Side-chain replacements in a minibinder against a Halarcobacter nucleotide pyrophosphohydrolase

The target was a nucleotide pyrophosphohydrolase from Halarcobacter, possibly a single domain of it.

Target sequence: MEDFYKLLELAKQKSKIDENGTWKGGSNIYLNELKSEVDEVLEEYEKNRNCFLEDELGDILWDYLNILIAVNKEKDIDIKSVFSRALKKYTQRVEAIKKGQTWAFIKEKQKKSLYEEWRNSLK

Starting binder, 67 residues: SPAVPYYHRLAGIAARMLADLRRAGRGDDKSLRHIGYALKRMAKTDDAVELRNQVDYPFYKIKRILQ

Modelled complex:
């Protein structure tokens, strides 16, 4: 977890450097980079070279962090909210299947709840 | 949508530029592969909104190699 936070702060530093230089990337650039990085992981997975696979998985994380920073600048979203929403969502799903409910059932309930949150924000 | 053939033509231009980079030995292997993956995705896409969101990336990467 400490390395994750350090990487996020490092990506924020790089983003500031890019803003002051000639190489600005928007969320669209990083989203497409991430798609290509998934293909790298797929190619590397079959080669049985663990350090190279770890390297490519780390690049997925790096691209994701750059996406968060770019979208934060482009849209009215909060990076901390992204993490807290994911934690809440998946904690609820995992606890529910421990109690015998299905993943699909909880997913559908949460989808409806998210839609209602959006609807209420329009007031 | 009439925009789909336009974006596919742009992907064709980027593909020829990628081929030229490979013949000239320019650019690192990973960057060239990433451009290739992106162009393959565009070739399989027939939605104008998706293509619009995809098209800048291969040109961005090519520009960085050529700078």
């Amino acid at each position: 977890m400490e390395d994750f936070y350090k990487l996020l702060e490092l990506a924020k530093q790089k983003s500031k450097i890019d803003e002051n230089g000639t190489w600005k990337g928007g969320s669209n650039i990083y989203l497409n980079e991430l798609k290509s990085e998934v293909d790298e992981v797929l190619e590397e997975y079959e080669k049985n070279r663990n350090c190279f696979l770890e390297d490519e998985l780390g690049d997925i994380l790096w691209d994701y962090l750059n996406i968060l920073i770019a979208v934060n600048k482009e849209k009215d979203i909060d990076i901390k909210s992204v993490f807290s929403r994911a934690l809440k969502k998946y904690t609820q799903r995992v606890e529910a299947i421990k109690k015998g409910q299905t993943w699909a059932f909880i997913k559908e309930k949460q989808k409806k709840s998210l839609y209602e949150e959006w609807r209420n924000s329009l007031k | 949508s009439p925009a789909v053939p336009y974006y596919h033509r742009l992907a064709g231009i980027a593909a020829r530029m990628l081929a030229d980079l490979r013949r000239a030995g320019r650019g690192d292997d990973k960057s060239l592969r990433h451009i290739g993956y992106a162009l393959k995705r565009m070739a399989k896409t027939d939605d104008a909104v998706e293509l619009r969101n995809q098209v800048d990336y291969p040109f961005y990467k090519i520009k960085r190699i050529l700078q």

The target site comprised a loop (T22, W23, K24), a helical stretch from N28 to E43 rich in acidic residues, and the helical residues E56 and D59. The binder faced it with helices 2 and 3. All structures and outcomes were computed, and none was measured in a laboratory. Each step modified the baseline, the best binder up to that point.

The first step changed Y to L at position 37, R to F at position 41 and K to L at position 61. Y37 had rested on target S36, D39 and E40. R41 had hydrogen-bonded to target S36 and the N32 backbone, lain against K35 and formed a salt bridge with D39, while K61 had paired with target E33. With these replacements, the binder was predicted to grip far worse. No reliable pose emerged, perhaps because hydrophobic groups now faced acids that had lost their partners.

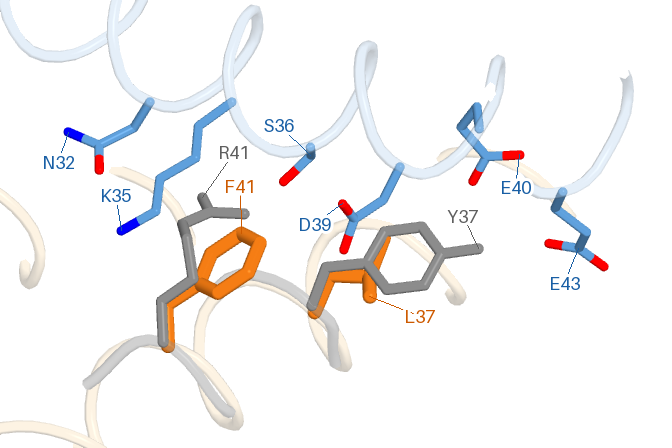
Binder replacements R to F at position 41 and Y to L at position 37 near target N32, S36, D39 and E40, with old side chains gray, new ones orange and target residues blue. These views use one predicted model apiece and draw its polar contacts as dashes; the text counts only contacts that most of the models share.

The next step changed Y to F at position 37, R to N at position 41 and Y to I at position 60, where tyrosine had touched target I29. The predicted result was a setback. F37 and I60 preserved the earlier packing, and F37 also reached target E43, but N41 only grazed target D39. Asparagine was probably too short to reproduce the arginine's hydrogen bonds.

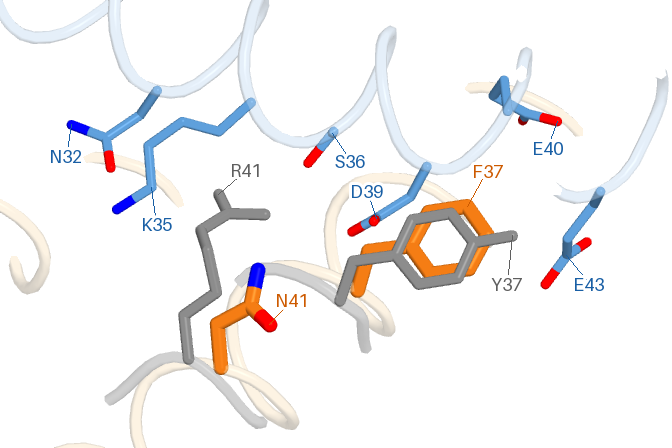
Y to F at position 37 and R to N at position 41, with target N32, S36, D39 and E40.

Step 3 changed K to Y at position 30, K to V at position 63 and R to Y at position 64. K30 had formed salt bridges with target E37, E56 and D59; the others had no lasting contacts. Against the baseline, this variant was probably the weaker binder. Y30 hydrogen-bonded to the same acids, and V63 and Y64 lay against target W23. That added packing apparently could not offset the loss of positive charge.

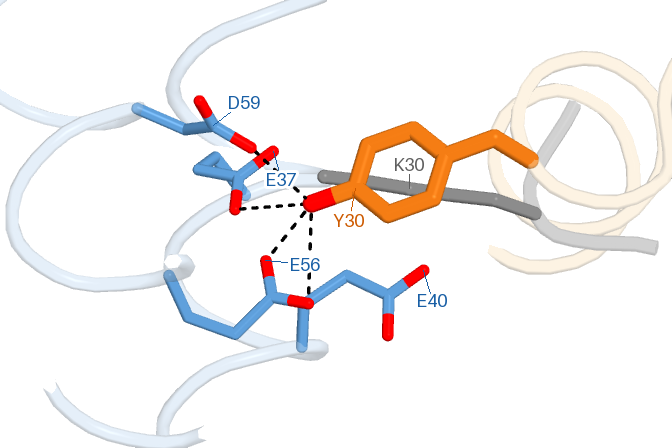
K to Y at position 30, with target E37, E40, E56 and D59.

Step 4 changed Y to R at position 37, N to S at position 53 and Y to S at position 60. N53 had made backbone hydrogen bonds with target N28 and N32. Predicted affinity worsened. S53 retained those bonds, R37 paired with target E40 and E43, and S60 touched target W23 instead of I29. Binder H34 and R41 lost their links to target E33 and D39, respectively, so the new salt bridges may have come at their neighbors' expense.

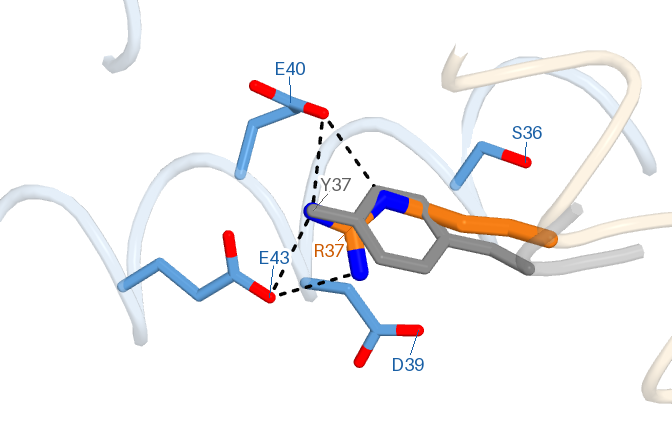
Y to R at position 37, with target S36, D39, E40 and E43.

Step 5 changed K to F at position 30, H to Q at position 34 and R to Y at position 41. H34, between the two basic residues, had hydrogen-bonded to target E33 and S36 and lain against E37 and E40. The modelled complex formed far less readily and had no dependable pose. Removing both positive charges from an acidic interface was a plausible cause.

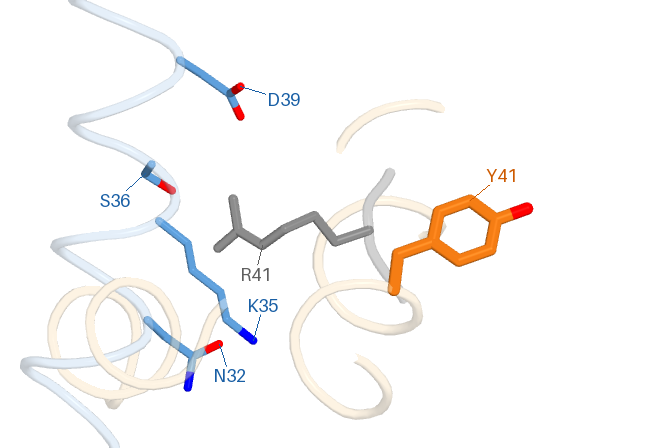
R to Y at position 41, overlaid on the earlier pose, with target N32, K35, S36 and D39.

Step 6 changed R to H at position 41, N to I at position 53 and R to E at position 64. R41 and N53 had both bonded to target N32. The binder was expected to grip far worse, and its placement was uncertain. Histidine lacks arginine's reach, and the acidic target may have repelled the added glutamate.

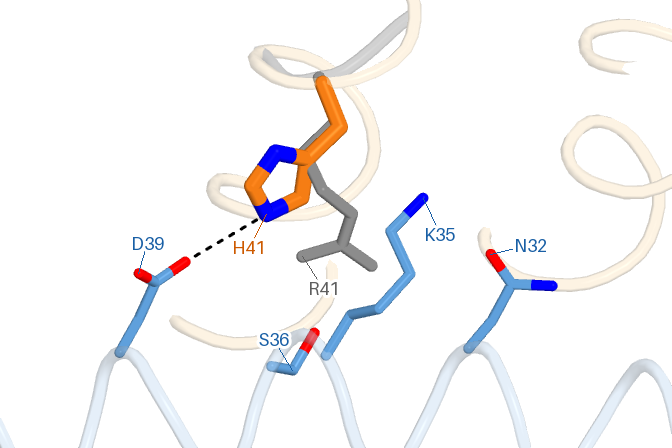
R to H at position 41, with target N32, K35, S36 and D39.

Step 7 changed H to M at position 34, Y to F at position 60 and Q to R at position 67. H34 had contacted target E33 through E40, Y60 had touched target I29, and Q67 had been free. The prediction was an improvement, and this variant became the baseline. M34 lay along target E33, S36 and E37, keeping the backbone hydrogen bond to S36. F60 stayed on target I29, R67 reached W23, and binder Y37 gained a hydrogen bond to target E40. Flexible methionine may have fitted the helix surface well, although its contribution was not isolated.

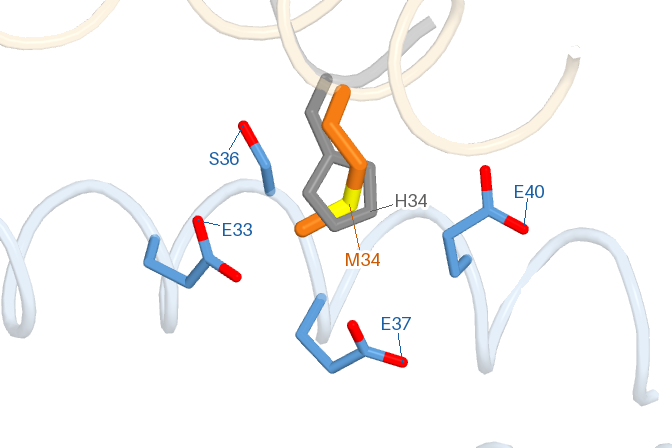
H to M at position 34, with target E33, S36, E37 and E40.

Step 8 changed F to Q at position 60, K to L at position 61 and R to Q at position 67. The old residues had contacted target I29, E33 and W23, respectively. This variant was probably the stronger binder and became the baseline. Q60 lay against target W23, K24 and I29 and hydrogen-bonded to the K24 backbone. L61 met target W23, and the restored Q67 bonded to T22. Closer engagement of the loop apparently outweighed the loss of the salt bridges at binder positions 41 and 61. L61 had also been present in the first step, suggesting that the setback there came from its companions or its context.

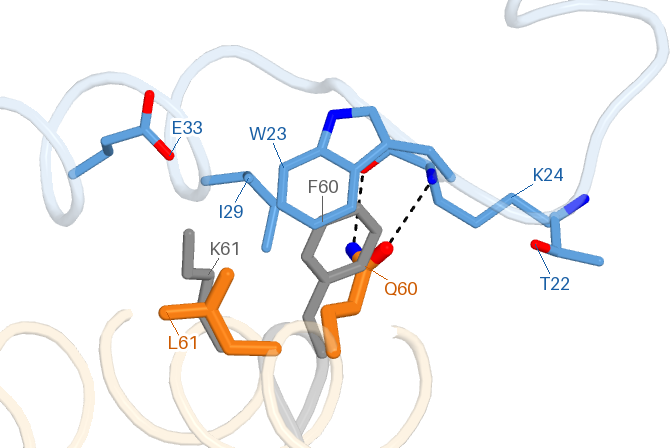
F to Q at position 60 and K to L at position 61, with target T22, W23, K24, I29 and E33.

Step 9 changed K to F at position 30, R to N at position 33 and R to M at position 64. K30 had bridged the acidic cluster, R33 had paired with target E40, and R64 by now rested on target W23. Predicted affinity fell sharply, and no credible pose remained. Every replacement removed a positive charge, which probably weakened attraction to the target.

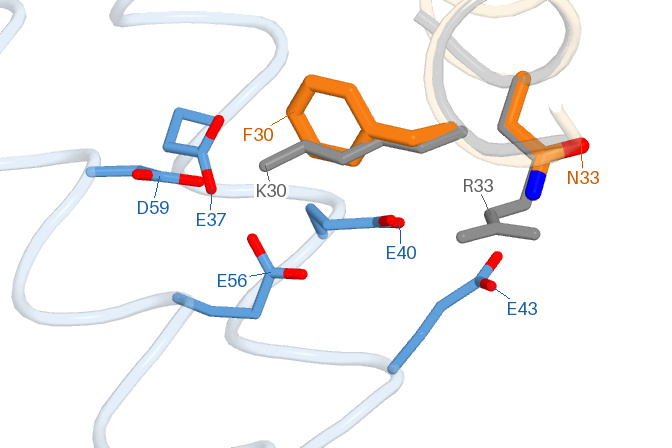
K to F at position 30 and R to N at position 33, overlaid on the earlier pose, with target E37, E40, E56 and D59.

Step 10 changed K to V at position 30, D to R at position 56 and Q to S at position 67. Binder D56 had only brushed target N28 and I29, whereas Q67 had bonded to target T22. The computed complex formed much less readily, with no settled arrangement. An arginine added elsewhere did not appear to substitute for lysine within the acidic cluster.

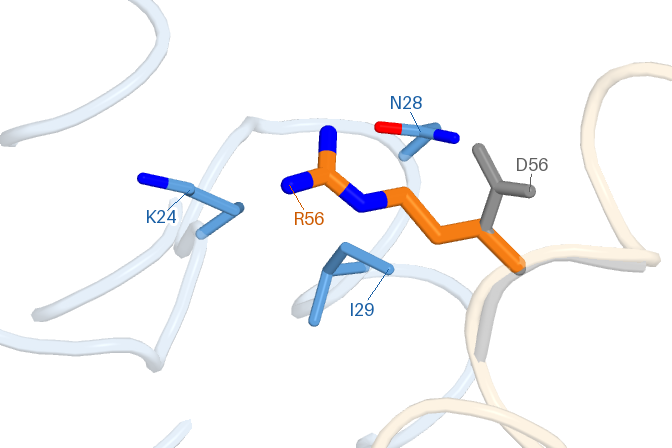
D to R at position 56, overlaid on the earlier pose, with target K24, N28 and I29.

Step 11 changed M to H at position 34, Y to R at position 37 and E to R at position 50. M34 and Y37 had flanked target S36, and E50 had been free. The binder was predicted to grip far worse. H34 bonded to target E37, R37 paired with D39, E40 and E43, and R50 found no partner. However, binder R41 came close to the like-charged target K35, and binder N53 lost its bond to target N28, suggesting a less favorable fit.

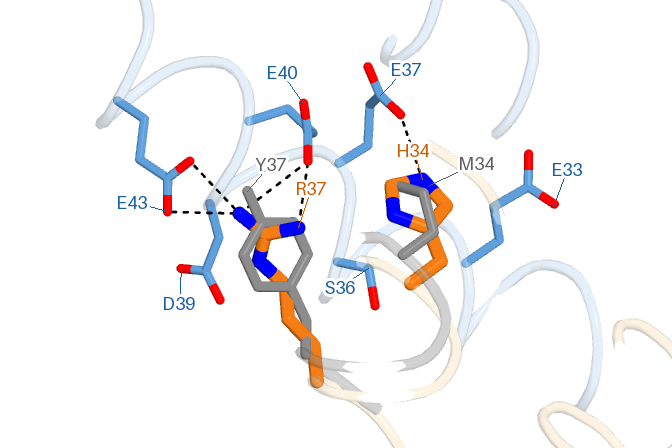
Y to R at position 37 and M to H at position 34, with target S36, E37, D39, E40 and E43.

Step 12 changed R to K at position 33, N to H at position 53 and K to W at position 63. R33 had paired with target E40, N53 had bonded to target N28 and N32, and K63 had been free. The predicted outcome was a large setback. K33 paired with target E40 and E43 but approached the positive K47, while H53 kept the backbone bonds and W63 remained unengaged. Repulsion may have contributed, but these modest changes did not explain so large a decline.

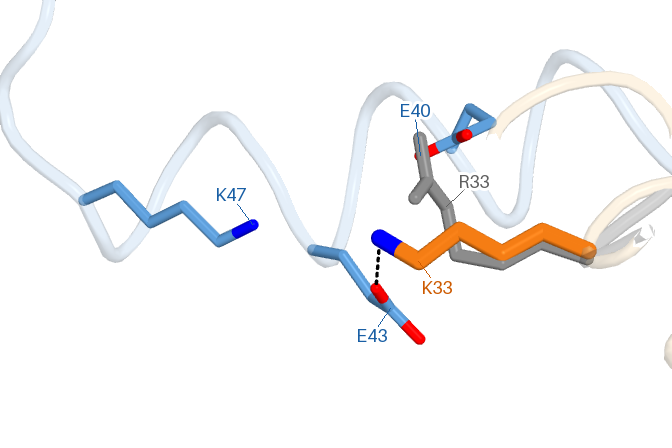
R to K at position 33, with target E40, E43 and K47.

Step 13 changed Y to R at position 37, K to G at position 44 and Q to A at position 60. Y37 had bonded to target E40 and Q60 to the target K24 backbone; K44 had no stable partner. This variant was probably much weaker than the baseline. R37 paired with target E40 and E43, binder R41 again neared target K35, and A60 touched only target W23. Reduced loop contact and a helix loosened by glycine were both possible causes.

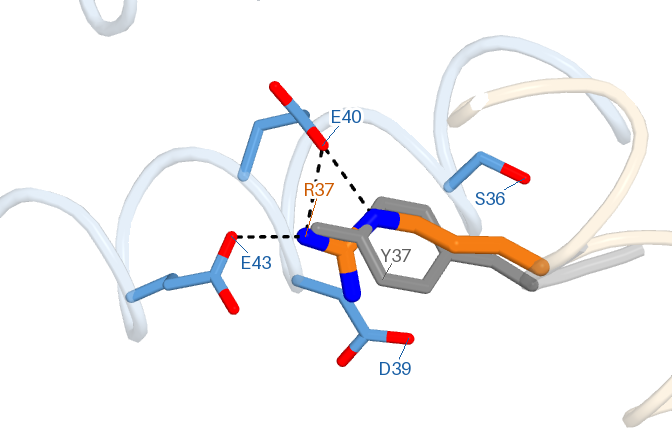
Y to R at position 37, with target S36, D39, E40 and E43.

Step 14 changed R to H at position 33, L to A at position 61 and R to I at position 64. R33 had paired with target E40, and the other two had rested on target W23. Computed affinity worsened greatly. H33 offered only a hydrogen bond to target E40, and I64 stayed on W23, but A61 lost contact. Binder Q60 also lost its backbone bond, so leucine may have helped hold the target loop in place.

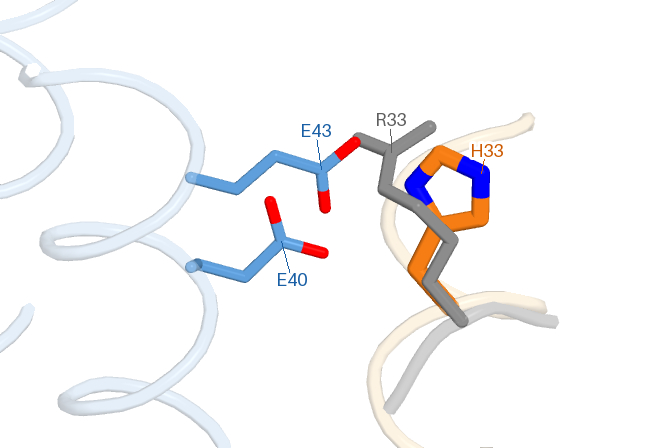
R to H at position 33, with target E40 and E43.

Step 15 changed M to R at position 34, R to S at position 41 and Y to H at position 57. M34 and R41 had both contacted target S36, and Y57 had covered target I29, N32 and E33. The complex was predicted to form far less readily, and no pose was trustworthy. The smaller residues at positions 41 and 57 may have left the target helix poorly covered.

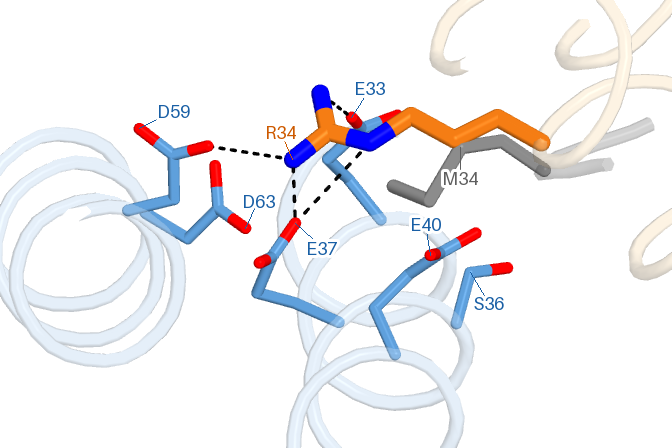
M to R at position 34, with target E33, S36, E37, E40, D59 and D63.

Step 16 changed K to M at position 30, D to Q at position 56 and R to V at position 64. These had touched the target's acidic cluster, N28 and I29, and W23, respectively. The binder was expected to grip far worse and could not be reliably placed. Methionine resembles lysine in shape but is uncharged, which again suggested that charge mattered at position 30.

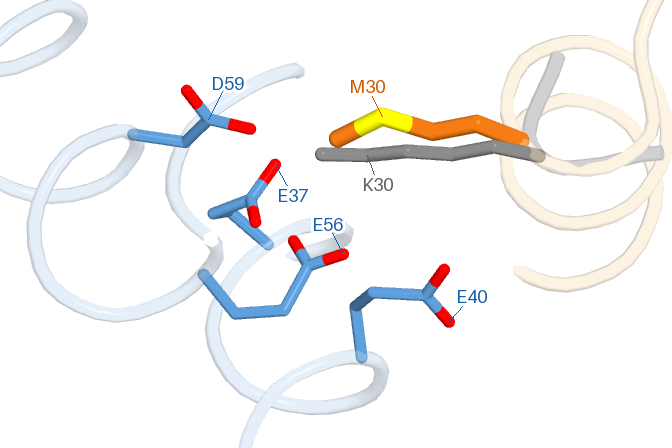
K to M at position 30, overlaid on the earlier pose, with target E37, E40, E56 and D59.

The best design came from step 8. It differed from the start by H to M at position 34, Y to Q at position 60 and K to L at position 61, and was predicted to bind far better, with a confidently modelled interface.

Final binder: SPAVPYYHRLAGIAARMLADLRRAGRGDDKSLRMIGYALKRMAKTDDAVELRNQVDYPFQLIKRILQ

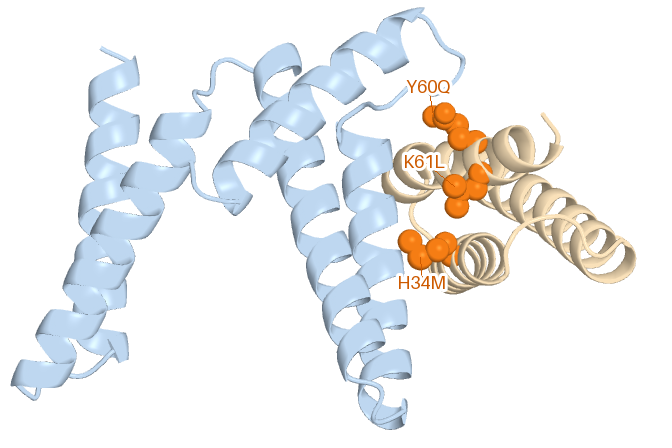
The final complex, with the target pale blue, the binder pale orange and side chains differing from the start shown as orange spheres.

Because replacements came in groups, individual preferences remained inferences. On binder helix 2, the predictions favored K30 against target E37, E56 and D59, R33 beside E40, and a long hydrogen-bonding R41 reaching N32 and S36. Between them, they favored uncharged packing by M34 and Y37. On helix 3, they favored N53 near target N28 and N32, aromatic Y57 over I29, polar Q60 at the K24 backbone, and hydrophobic L61 against W23, with R64 and Q67 also engaging the loop. They disfavored removing the charge at position 30, shortening or making aromatic the side chain at 41, shrinking residues 60 and 61 to alanine, and placing arginine at 37, despite its added salt bridges.